Q: The target is an HTH TetR-type domain-containing protein from Acinetobacter, and the binder is a nanobody.

Target: MNEVELDKNFKSSKEKAILETAYNLFKRQDYFRIGIDRIIEEAVVAKMTFYKYFPSKHQLILECLKYEIWIIQNTLNTRISSARPNGTMACLQTIYQWHLEQLSELDYRGNLIVKASIELSHLPEARLIIAVYNSWLFDLISILLEDLHITDKTLPQVIFNLLSGILLPTSLYVPCWSDIEYMITTVQTIKHPIN

Starting nanobody: QVQLQESGGGLVQAGGSLRLSCAASGRTFSVLHMGWYRQAPGKERELVATITARSRTAYADSVRGRFTIARDNAKNTVYLQMNSLNPEDTAVYYCNANKLAFDFRDGDGYWGQGTQVTVSS

Where do they meet?

A: On a mostly helical surface, where the target's nonpolar W70, I129, V132 and W136 are accompanied by acidic E15, E63, D139 and E146. Numbering runs sequentially along each chain, not by an antibody scheme. Every structure and binding effect here is computed rather than measured.

Q: The starting nanobody is our baseline. How do F to D at position 102 and R to K at position 105 affect the favourability of binding?

A: It is predicted to fall sharply. In CDR3, F102 rests against target K66, I129 and V132, while R105 forms salt bridges with target E15 and E63. The variant cannot be placed reliably, so its contacts are unknown. Aspartate plausibly suits that greasy patch poorly, but the two replacements cannot be separated.

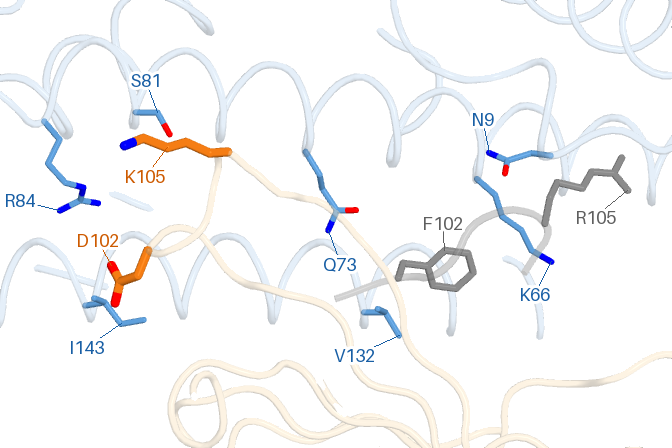
F to D at position 102 and R to K at position 105, overlaid on the earlier pose, with old side chains gray, new ones orange and target residues, including N9, K66 and V132, blue. Throughout, dashed lines are the polar contacts of just the one model drawn; the text follows the consensus of the predictions, so the two can differ.

Q: Is binding worse with Y to F at position 59 and A to Y at position 101?

A: Yes, it is predicted to be far worse. Either ring at CDR2 position 59 only grazes target L128. In CDR3, A101 touches target W136, and tyrosine adds V132 and S135. However, binder H33, L100 and F104 lose their respective contacts with target W136, Q73 and L6, suggesting that the added bulk displaces its neighbours.

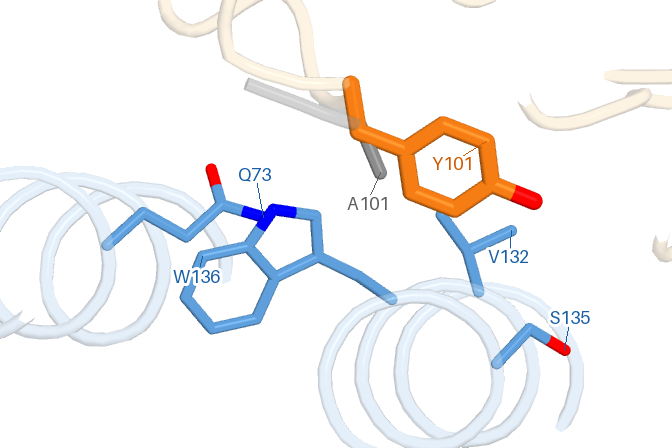
A to Y at position 101, with target V132, S135 and W136.

Q: Would R to H at position 56 and R to Y at position 105 improve our hit?

A: No, the prediction is a setback. Histidine keeps position 56 against target F138. Y105 hydrogen-bonds to the backbone of target E63 and Y67 and touches K66, but the salt bridges disappear. Losing that charge pairing may be the cost, though this step does not isolate it.

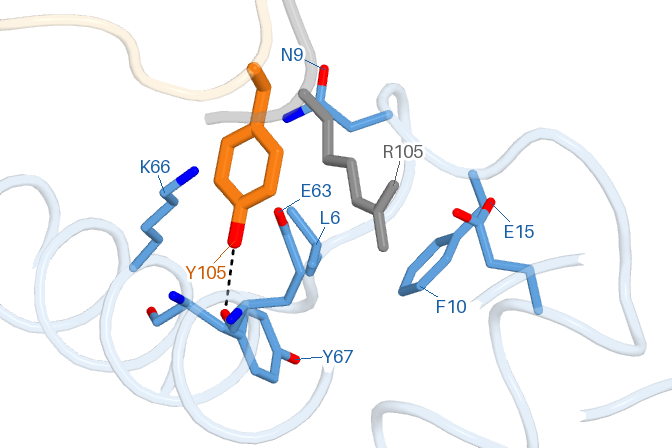
R to Y at position 105, with target E15, E63, K66 and Y67.

Q: If I skip F to Y at position 104, do I miss a better binder?

A: Yes, predicted binding improves, and this becomes the baseline. Tyrosine keeps the ring's contacts with target L6, K66, Y67 and W70, giving up N9. Nearby, binder A101 gains a backbone hydrogen bond to target Q73, and binder R105 meets target F10. The new hydroxyl has no evident partner, so the benefit may come from how CDR3 settles.

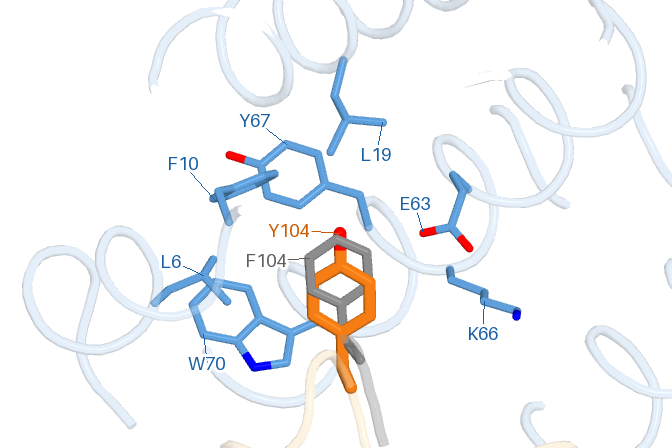
F to Y at position 104, with target L6, K66, Y67 and W70.

Q: Stronger or weaker with A to V at position 58 and L to Y at position 100?

A: Stronger, as modelled, and both join Y104 in the baseline. In CDR2, alanine touches target A131, while the larger valine also reaches V132, plausibly filling nonpolar space. Y100 lies against target Q73 as leucine does, and binder D61 loses contact with target P124. Neither replacement can take the credit alone.

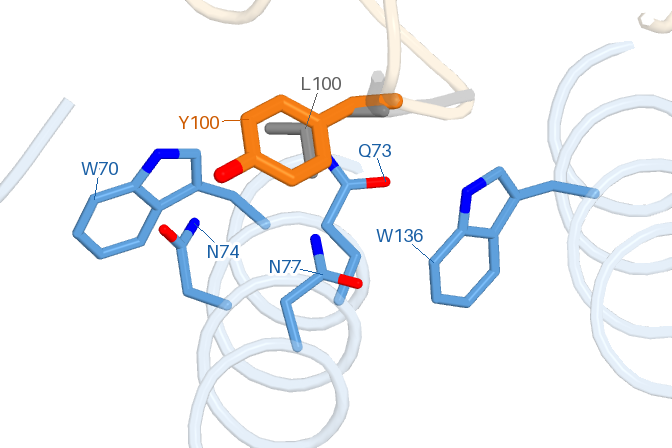
L to Y at position 100, with target W70, Q73 and W136.

Q: What happens to favourability with Y to W at position 100 and F to Y at position 102?

A: It goes down in the prediction. W100 reaches beyond target Q73 to N74 and N77. F102, which now sits against target I69, I129 and V132, trades both isoleucines for K66 on becoming tyrosine. A hydroxyl may be unwelcome in that hydrophobic patch, although the tryptophan could also contribute.

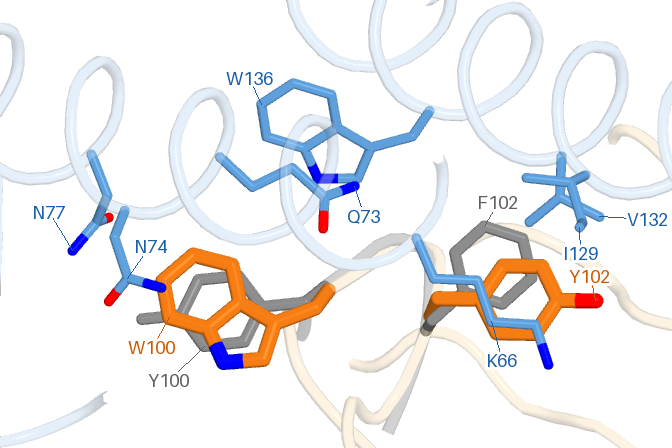
Y to W at position 100 and F to Y at position 102, with target K66, Q73, I129 and V132.

Q: Does the variant with T to I at position 52 and R to K at position 105 bind worse than the baseline?

A: Yes, far worse, by prediction. In CDR2, isoleucine still touches target S135 and D139 but lacks threonine's hydroxyl for hydrogen bonding to D139. Binder R54 also loses its backbone bond to that aspartate. K105 retains both salt bridges but loses arginine's contacts with target L6 and F10 and the backbone bond to N9. Either replacement could be responsible.

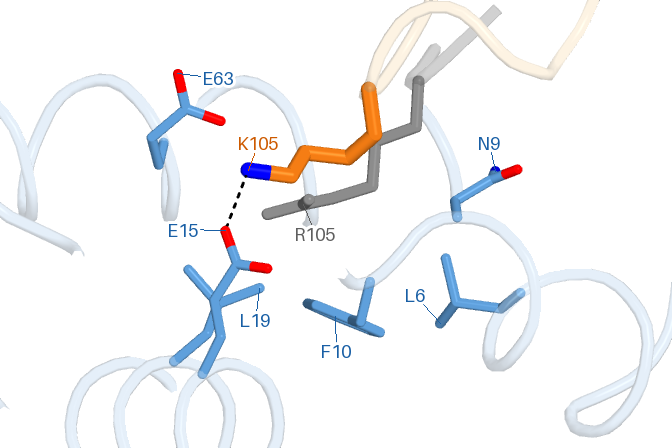
R to K at position 105, with target N9, F10, E15 and E63.

Q: Would adopting F to S at position 102 be an improvement?

A: No, it is a predicted setback. Serine leaves target I69 and I129 and only brushes V132, while binder Y104 loses target L6 and Y67. As a lone replacement, it supports the idea that this patch needs a large nonpolar side chain.

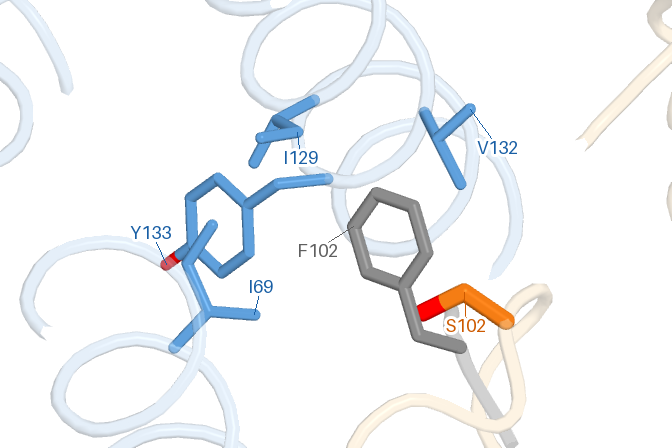
F to S at position 102, with target I69, I129 and V132.

Q: Would leaving out R to D at position 105 mean missing a better binder?

A: No, computed binding declines steeply. Aspartate hydrogen-bonds to target N9 and touches W70, but forfeits the salt bridges to E15 and E63. Putting a negative charge near those acids probably turns attraction into repulsion.

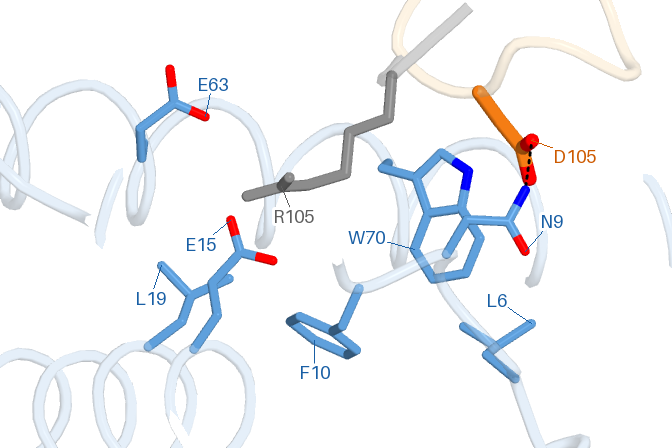
R to D at position 105, with target N9, E15, E63 and W70.

Q: Which word fits T to K at position 52 with Y to L at position 100, stronger or weaker?

A: Much weaker, as predicted. Lysine touches target S135, W136 and D139, yet loses the hydrogen bond to D139 and forms no salt bridge in return. Being near an opposite charge does not guarantee pairing. L100 still meets target Q73, and its share of the decline is unclear.

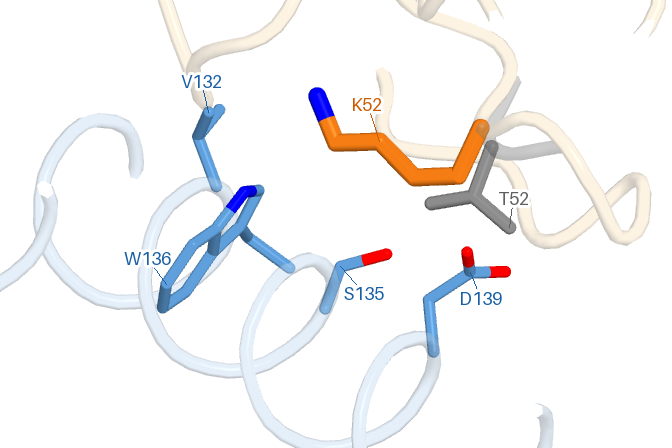
T to K at position 52, with target S135, W136 and D139.

Q: How does favourability respond to G to L at position 107?

A: It is predicted to be about the same, so glycine stays. In CDR3, glycine skims target M1 and N9, whereas leucine lies against E5, L6 and W70. Binder D108 meanwhile loses its hold on target M1, so gains and losses may cancel.

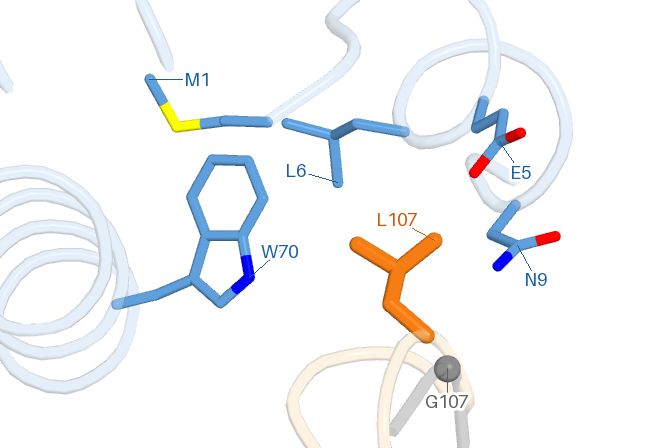
G to L at position 107, with target M1, E5, L6 and W70.

Q: Is Y to Q at position 100 worse than the baseline?

A: Yes, modelled binding is worse. Glutamine keeps contact with target Q73 and adds a hydrogen bond to N74, but binder R105 and D108 lose their hydrogen bonds with target N9 and M1, respectively. Tyrosine may help hold the rest of CDR3 in place.

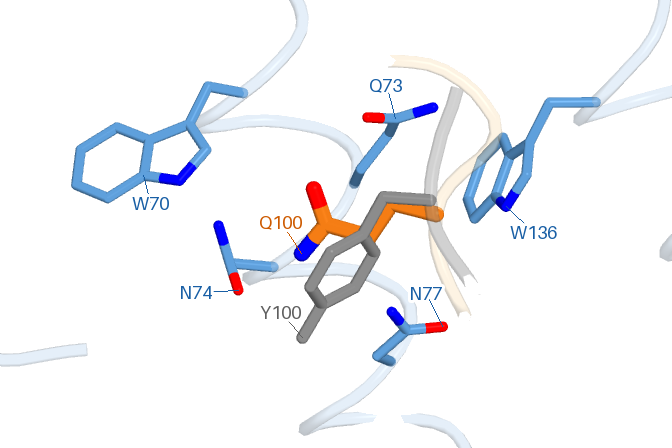
Y to Q at position 100, with target Q73 and N74.

Q: Would our hit improve with F to I at position 102 and D to N at position 108?

A: No, a setback is expected. Isoleucine keeps target I129 and V132 but misses I69. N108 hydrogen-bonds to target W70 instead of the backbone of M1. Thinner hydrophobic coverage, the changed partner, or both could explain it.

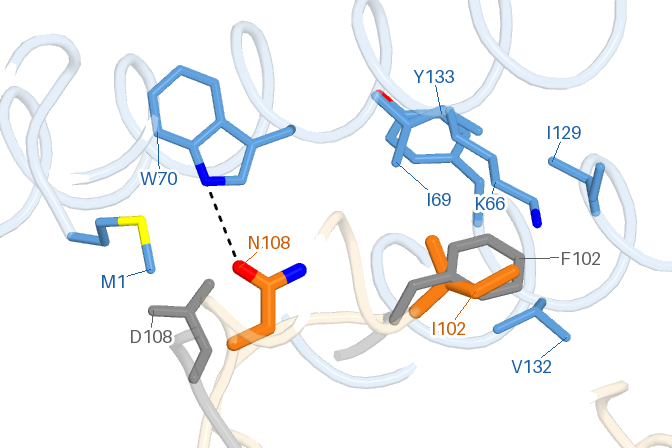
F to I at position 102 and D to N at position 108, with target M1, I69, W70 and V132.

Q: Suppose I pass over T to N at position 52. Am I missing a better binder?

A: No, predicted binding drops greatly. Asparagine makes only glancing contact with target S135 and D139, without threonine's hydrogen bond. Binder R54 gains a salt bridge to target D139 but loses its backbone bond there, and binder K99 loses its own to target W136. Polarity alone seems insufficient without threonine's geometry.

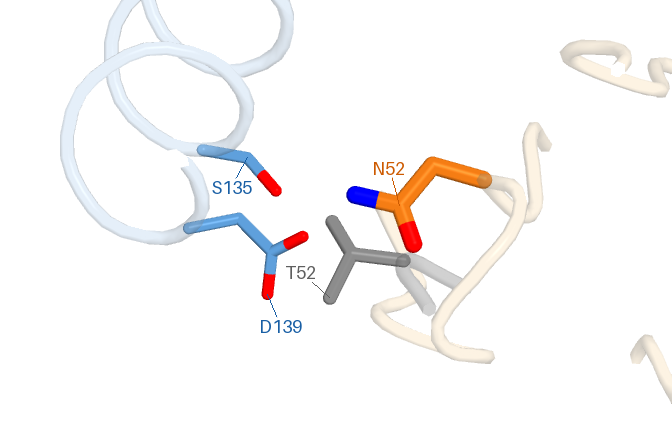
T to N at position 52, with target S135 and D139.

Q: Is binding stronger or weaker with R to S at position 54 and F to W at position 102?

A: Weaker, in the prediction. In CDR2, serine keeps the backbone bond to target D139 and adds another hydrogen bond there, but gives up arginine's contact with target I143 and salt bridge to E146. W102 keeps target I129 and V132 while exchanging I69 for K66. The decline cannot be assigned to either alone.

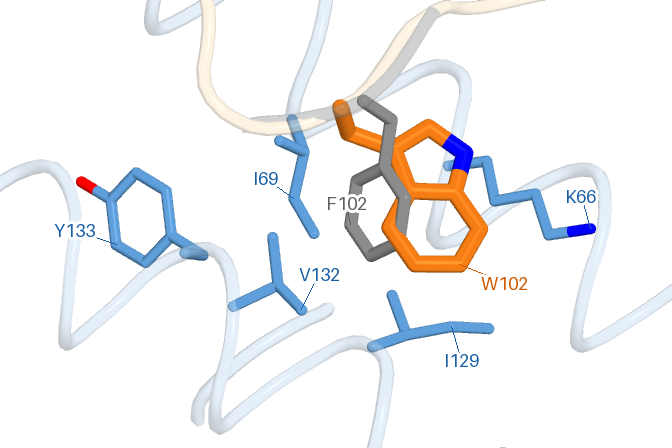
F to W at position 102, with target K66, I69, I129 and V132.

Q: Which design comes out best overall?

A: The one carrying F to Y at position 104, A to V at position 58 and L to Y at position 100. It is predicted to bind far better than the start, with a confidently modelled interface.

Its sequence: QVQLQESGGGLVQAGGSLRLSCAASGRTFSVLHMGWYRQAPGKERELVATITARSRTVYADSVRGRFTIARDNAKNTVYLQMNSLNPEDTAVYYCNANKYAFDYRDGDGYWGQGTQVTVSS

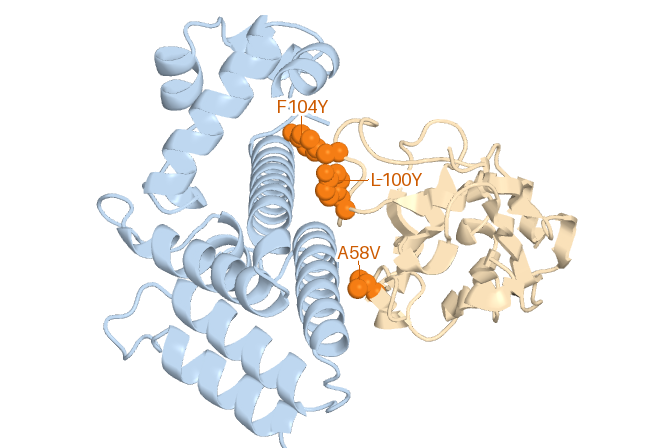
The whole final complex, with the target pale blue, the binder pale orange and side chains that differ from the start as orange spheres.

Q: What does this target want from a binder?

A: In CDR3, the predictions favour phenylalanine at 102 on target I69, I129 and V132, tyrosine at 104 against target Y67 and W70, and arginine at 105 paired with target E15 and E63. In CDR2, they favour threonine at 52, hydrogen-bonded to target D139. Valine at 58 beside target V132 and tyrosine at 100 beside target Q73 are favoured together. Keeping binder A101 small and R54 paired with target E146 also looks sensible, though that evidence comes from combined replacements.

The predictions argue against an acid at 105, a small polar residue at 102 and losing the hydroxyl at 52. They also discourage adding a local contact at the expense of those the neighbouring residues already make.